Researcher: The target is Rpo4, a subunit of the DNA-directed RNA polymerase of Saccharolobus solfataricus. The site comprises a strand near its N-terminus and the neighbouring helices and loops. The binder is a 63-residue minibinder.

Target: MSSVYIVEEHYIPYSVAKKLLTDVIRSGGSSNLLQRTYDYLNSVEKCDAESAQKVIEELSNIVSREDVRAILASICPTTSDEVRSILVMDTNKTYTSEDIQKIIDIIRKYIKS

Starting binder: GPPEPRRRLPVIEFEEDENEPPLARYIVREEPADAPAPPADAVSVDIGNERLMFRRRKRKKKQ

Predicted complex (target, then binder):
Amino acid sequence: MSSVYIVEEHYIPYSVAKKLLTDVIRSGGSSNLLQRTYDYLNSVEKCDAESAQKVIEELSNIVSREDVRAILASICPTTSDEVRSILVMDTNKTYTSEDIQKIIDIIRKYIKS
Amino acid sequence: GPPEPRRRLPVIEFEEDENEPPLARYIVREEPADAPAPPADAVSVDIGNERLMFRRRKRKKKQ
């Protein structure tokens, strides 16, 4: 008789998604779509899962939307133009140049290399 | 009465859009243990007492 409920729902960074997909693959999951998605996430990773989570946490004082923080932590942009292009999705907020630089500084602490 | 058997179904969902970066979501659902198999583009595995699922979907462009 029971219905399906959503108990928990979050946007996550790509590197966290990749880590979770590794669990699926290790447990025997297989499909062309799964493999292509894993390969994409692996090829674009600039911030590993632990770093991406720290980026999300530190961005919370600047970026209030969870989905925007997840995208920033997924792409880990280091230029003003890249950051601005992502922030366009946050249509209800104007970001100052100081905000943009703070975002870049946070990301630079955690990006690989 | 006695509780019905239910399982936690963590879902990794990758949502694509033509004009925006894709979004990755983590969704935990609770459903009956005998729930039907997911659609063709989903992959499910059993890990412990949970069923972990991956799916990808596209959003329709609204233009």

Modeller: Every structure here is modelled and every verdict on binding is a prediction from it, not a measurement. Each trial mutates the best binder so far, the incumbent, and is compared with it.

Researcher: I'm worried A24L/I27H/E30Y might wreck binding. Should I be?

Modeller: No, predicted binding is about the same, so the incumbent stays. All three sit on the binder's second strand, which pairs with the target's strand. L24 adds packing on target I12, Y14 and A17, and H27 trades target I6 for E9. Y30 loses the backbone hydrogen bond to target Y5. Gains and losses may cancel.

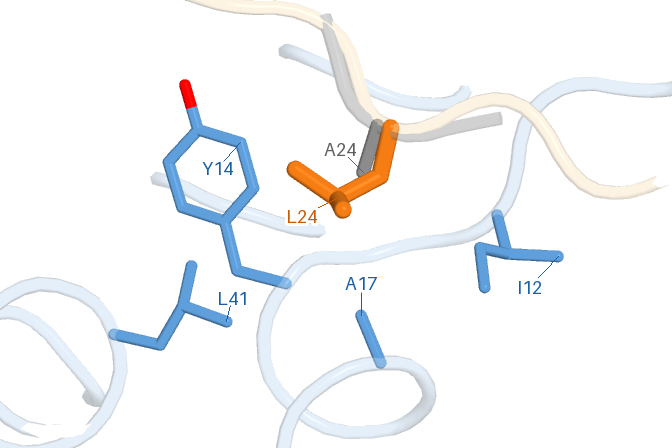
A24L beside target I12, Y14 and A17, with the old side chain gray, the new one orange and target residues blue. Here and below, any dashes link polar atoms that lie close in one sampled model; the text counts only contacts that most of the models share.

Researcher: So if I introduce P22L, does binding go down?

Modeller: No, it is predicted to go up, making this the incumbent. In the loop before the second strand, leucine keeps proline's backbone hydrogen bond to target Y14 and adds packing against Y14 and Y40. Covering those aromatic rings with a longer nonpolar side chain may help.

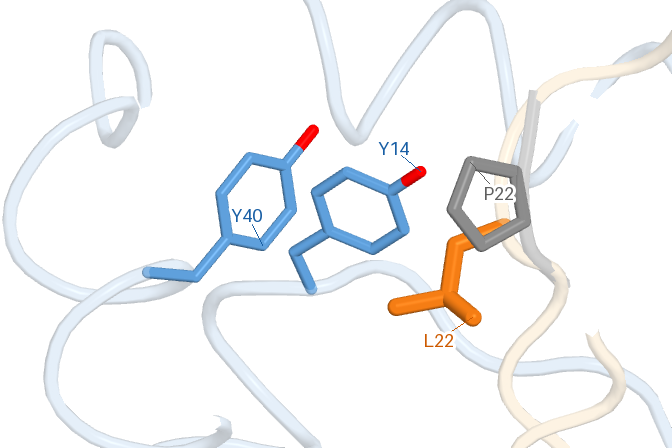
P22L beside target Y14 and Y40.

Researcher: Should I expect E30D to boost binding?

Modeller: No, expect little change, and the incumbent stands. The shorter aspartate keeps the backbone pairing with target Y5, but gives up another hydrogen bond to it and the packing on Y5 and V7. Those extras seem dispensable.

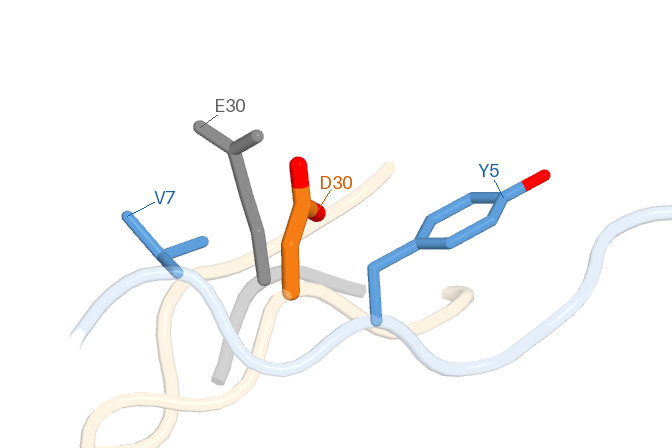
E30D with target Y5 and V7.

Researcher: Is R25Y tolerated without loss of affinity?

Modeller: No, predicted affinity falls sharply, so R25 stays. This second-strand arginine forms a salt bridge with target E9 and lies against Y11. Tyrosine lacks the positive charge, a plausible cause, but the mutant cannot be placed reliably on the target, so its contacts are unknown.

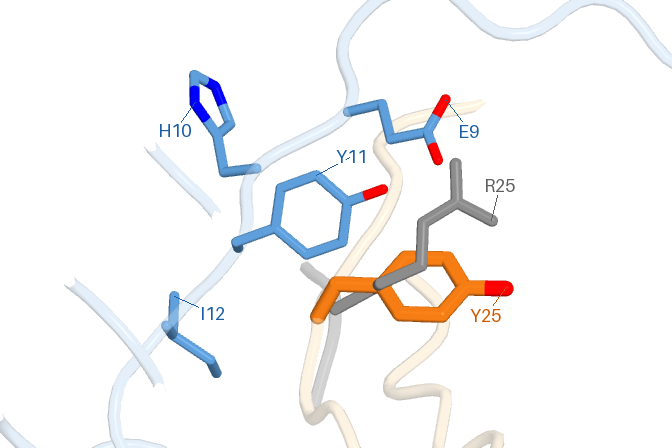
R25Y with target E9, H10, Y11 and I12.

Researcher: Is L22P/E30D/V45S bad news for binding?

Modeller: Yes, the prediction is worse, and the set is dropped. P22 gives up the packing on target Y14 and Y40, while D30 keeps its backbone bond. On the third strand, valine touches target V24 and S27, whereas the small polar serine reaches only V24. Lost packing may be responsible, but no single mutation can be blamed.

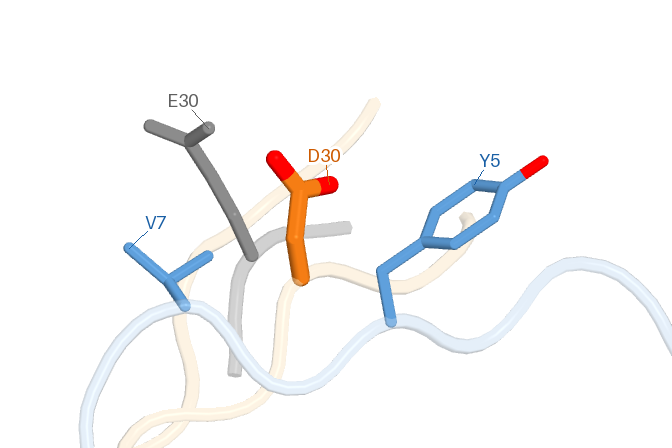
E30D, from the triple mutant, with target Y5 and V7.

Researcher: If F14V were the only difference from the incumbent, would binding remain the same?

Modeller: Yes, roughly, in the prediction, and F14 stays. From the first strand, phenylalanine reaches target A17, L21, T37 and L41. Valine meets only T37, so the ring's wider reach appears unnecessary.

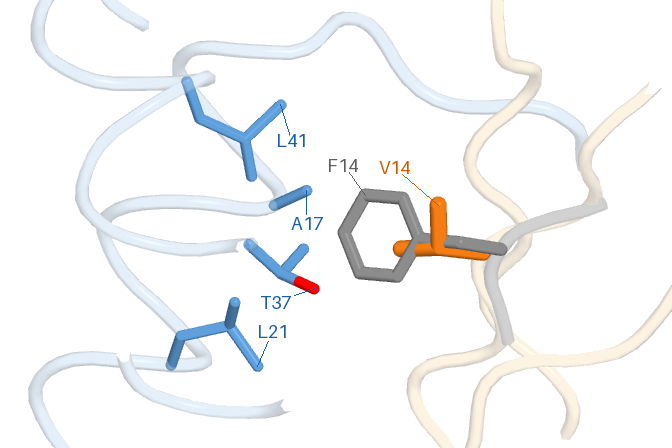
F14V among target A17, L21, T37 and L41.

Researcher: Should I worry that F54L might damage binding?

Modeller: Yes, binding is predicted to worsen, so F54 remains. This fourth-strand ring rests on target L21, L33, L34 and T37. Leucine loses L21, and binder F14 also loses target A17 and L21. This leucine-rich patch probably needs the larger side chain to fill it.

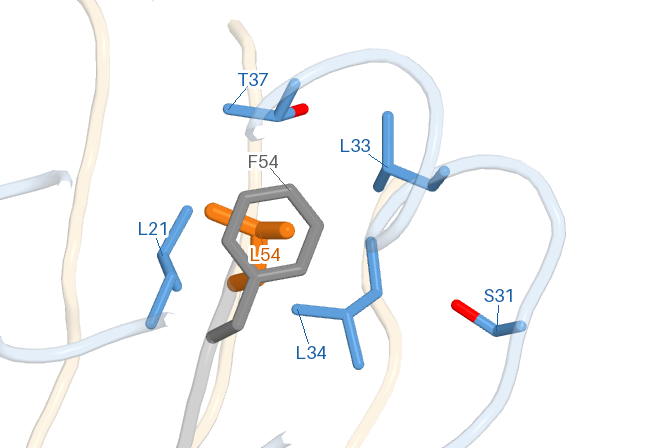
F54L among target L21, L33, L34 and T37.

Researcher: If I introduce F14I/E30D/V45A, does binding drop?

Modeller: No, predicted binding holds steady, and the incumbent is unchanged. I14 only grazes target A17 and T37, and D30 keeps its backbone bond to target Y5. A45 retains both target V24 and S27, unlike serine, suggesting that a small nonpolar side chain suffices there.

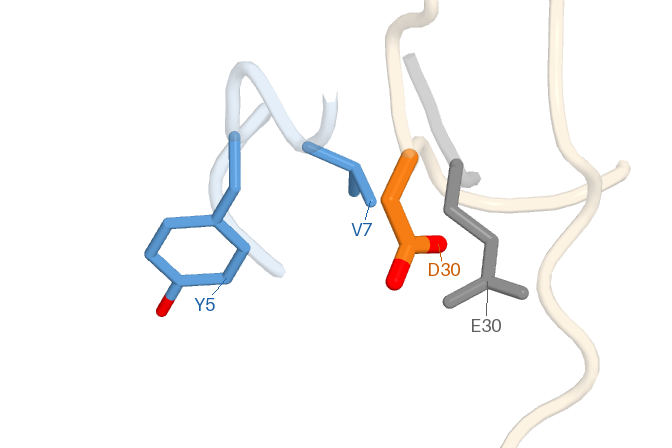
E30D, one of this trial's mutations, near target Y5 and V7.

Researcher: Should I expect a boost from Y26T?

Modeller: No, expect a decline, so Y26 is kept. On the second strand, tyrosine spreads across target E8, H10, I12 and L20. Threonine preserves the backbone bond to H10 but packs only against I12. Although threonine suits strands, it seems too short to replace the ring.

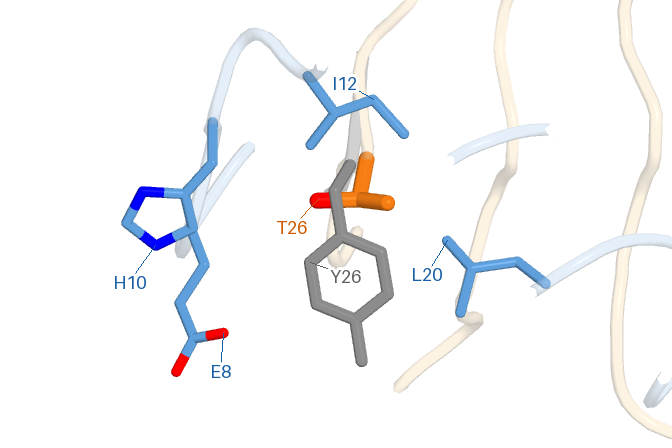
Y26T with target E8, H10, I12 and L20.

Researcher: Is R25L tolerated without losing affinity?

Modeller: No, the predicted loss is large, and arginine stays. Leucine still touches target E9 and Y11, but the salt bridge disappears and the binder shifts, its I12 moving from target L20 and L21 to L33 and T37. Both uncharged replacements fare badly, suggesting that the charge pair helps position the binder.

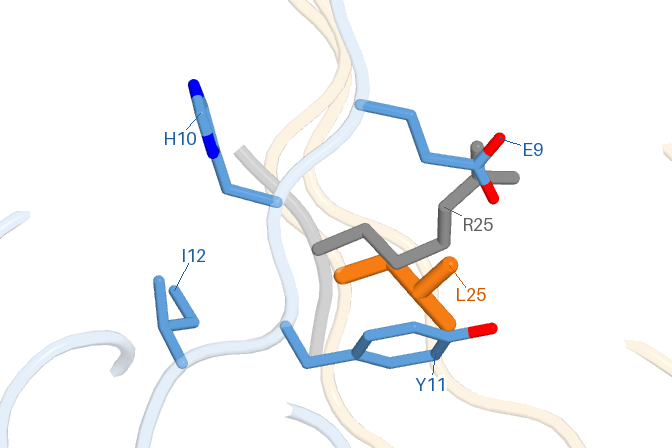
R25L beside target E9, H10, Y11 and I12.

Researcher: Would V45W be bad news for binding?

Modeller: Yes, modelled binding weakens, so V45 remains. Tryptophan keeps target V24 and adds G29, S30 and L34, but loses S27, as serine does. Several second-strand contacts also vanish, so its bulk may disturb the fit elsewhere.

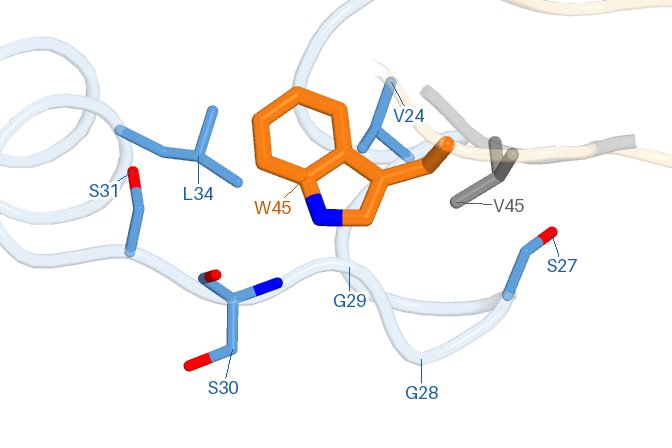
V45W near target V24, S27, G29, S30 and L34.

Researcher: With R29Y as the only difference, would binding remain the same?

Modeller: No, it is predicted to increase, and this becomes the incumbent, carrying L22 and Y29. Arginine at this second-strand position touches only target V4, while tyrosine covers V4 and I6. An aromatic ring probably suits these nonpolar neighbours better than a charged side chain.

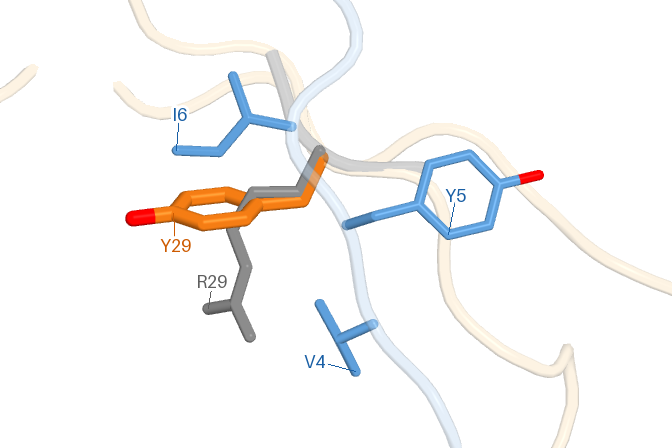
R29Y alongside target V4, Y5 and I6.

Researcher: I'm worried E30D might hurt binding in this new incumbent. Should I be?

Modeller: No, it seems to leave predicted binding alone, and is not adopted. Aspartate here reproduces glutamate's hydrogen bonds and packing with target Y5, so either acid appears to serve.

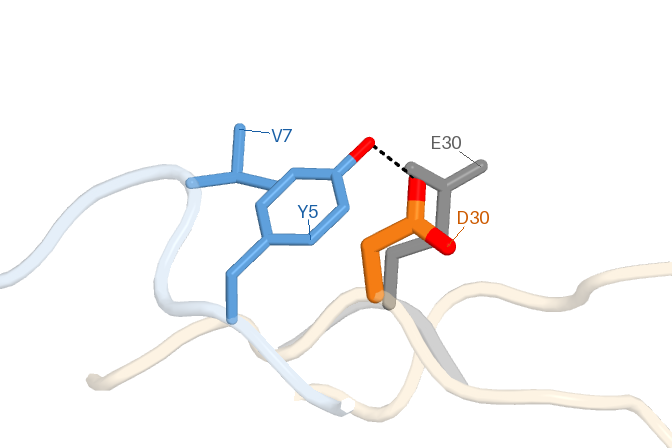
E30D next to target Y5 and V7.

Researcher: So if I introduce F14M/L22P/E30D, does binding go down?

Modeller: No, it is computed to hold steady, and the incumbent stays. M14 only brushes target T37 and L41, P22 loses target Y40, and D30 keeps just its backbone bond to target Y5. Proline does pack against target Y14 this time, which may soften the loss of leucine.

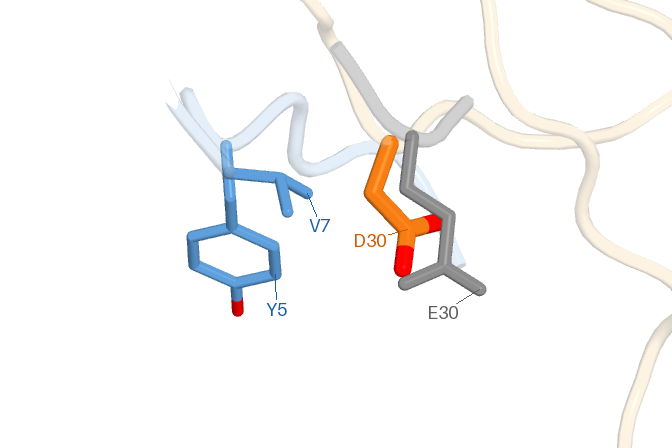
The E30D mutation of this set, with target Y5 and V7.

Researcher: Should I expect L23K to boost binding?

Modeller: No, expect no real change, so L23 stays. At the start of the second strand, lysine keeps leucine's packing on target Y11, D67 and I71. It gains a salt bridge to D67 but approaches the positive target R65, so attraction and repulsion may offset each other.

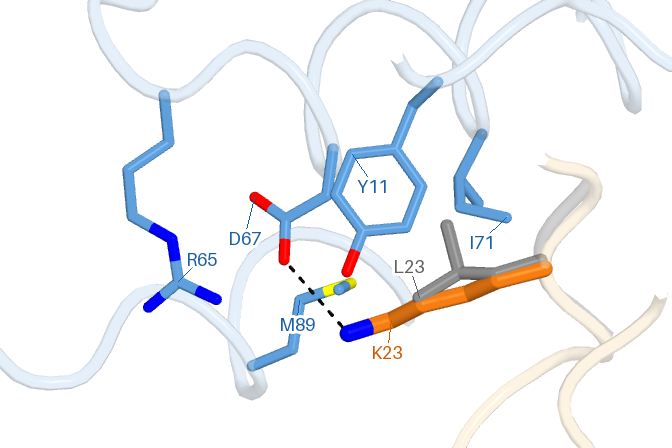
L23K among target Y11, R65, D67 and I71.

Researcher: Is P10I/A24V/E30D tolerated without loss of affinity?

Modeller: Yes, predicted affinity even improves, and all three enter the incumbent. V24 keeps alanine's backbone bond to target I12 and adds packing on I12, Y14 and A17. First-strand position 10 has no lasting target contact before or after, and D30 preserves the contacts with target Y5. Valine's nonpolar surface and preference for strands may help, as may removing a strand proline. Neither is tested alone, and leucine at 24 makes the same contacts in a set that brings no gain.

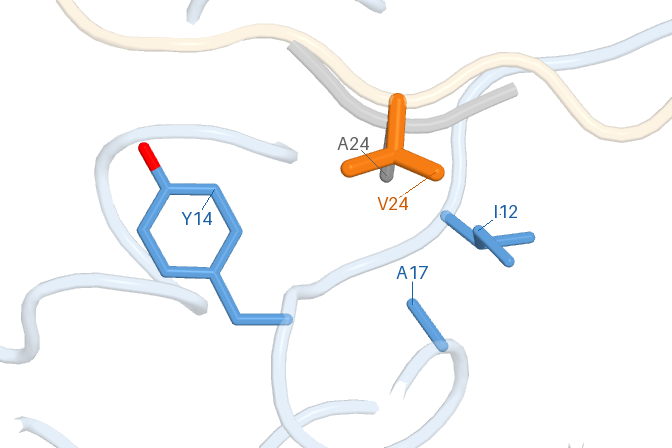
A24V beside target I12, Y14 and A17.

Researcher: Is L23E bad news for binding?

Modeller: No, the prediction is neither good nor bad, and leucine is retained. Glutamate still lies against target Y11 and I71, though near the like-charged D67. All three residues tried here keep that packing, which may matter more than charge.

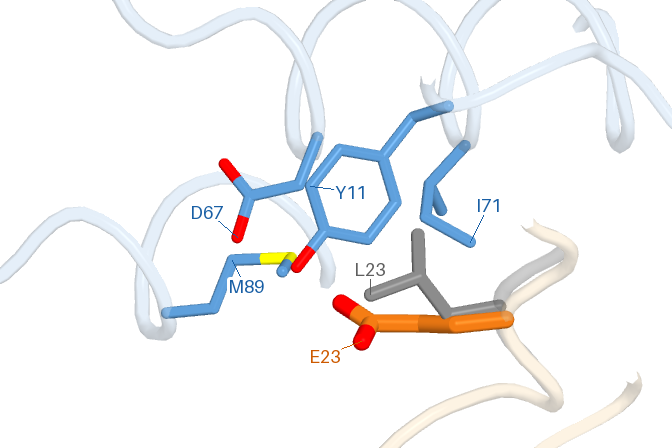
L23E with target Y11, D67 and I71.

Researcher: If L22P were the only difference now, would binding remain the same?

Modeller: Yes, it is predicted to stay about level, so L22 stays. Proline loses target Y40 but keeps both the backbone bond and packing with Y14. Leucine's earlier advantage seems to depend on the rest of the binder.

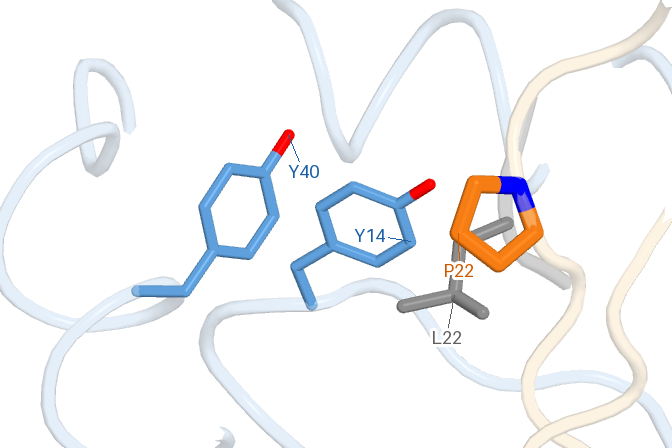
L22P beside target Y14 and Y40.

Researcher: Which design is best overall?

Modeller: The one carrying P10I/P22L/A24V/R29Y/E30D. It is predicted to bind far better than the start, with a confidently modelled interface.

Final binder: GPPEPRRRLIVIEFEEDENEPLLVRYIVYDEPADAPAPPADAVSVDIGNERLMFRRRKRKKKQ

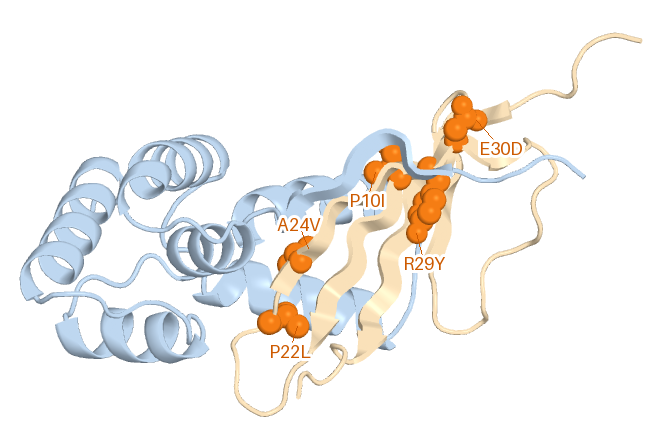
The final complex, with the target pale blue, the binder pale orange and side chains that differ from the start as orange spheres.

Researcher: What does this target want from a binder?

Modeller: The predictions favor a strand paired with the target's own through the backbone of binder positions 24, 26, 28 and 30. Along it, they favor arginine at 25 facing target E9, a broad aromatic at 26 reaching target I12 and L20, and tyrosine at 29 over target V4 and I6. Against the helices, they favor phenylalanine at 54 and a small nonpolar residue at 45. Leucine at 22 helps in some settings, and valine at 24 belongs to a favorable combination.

Binder position 14 accepts smaller nonpolar residues, 23 either charge, and 30 either acid. The changes to avoid, by these predictions, are removing the charge at 25, shrinking the rings at 26 or 54, and crowding position 45 with a bulky side chain.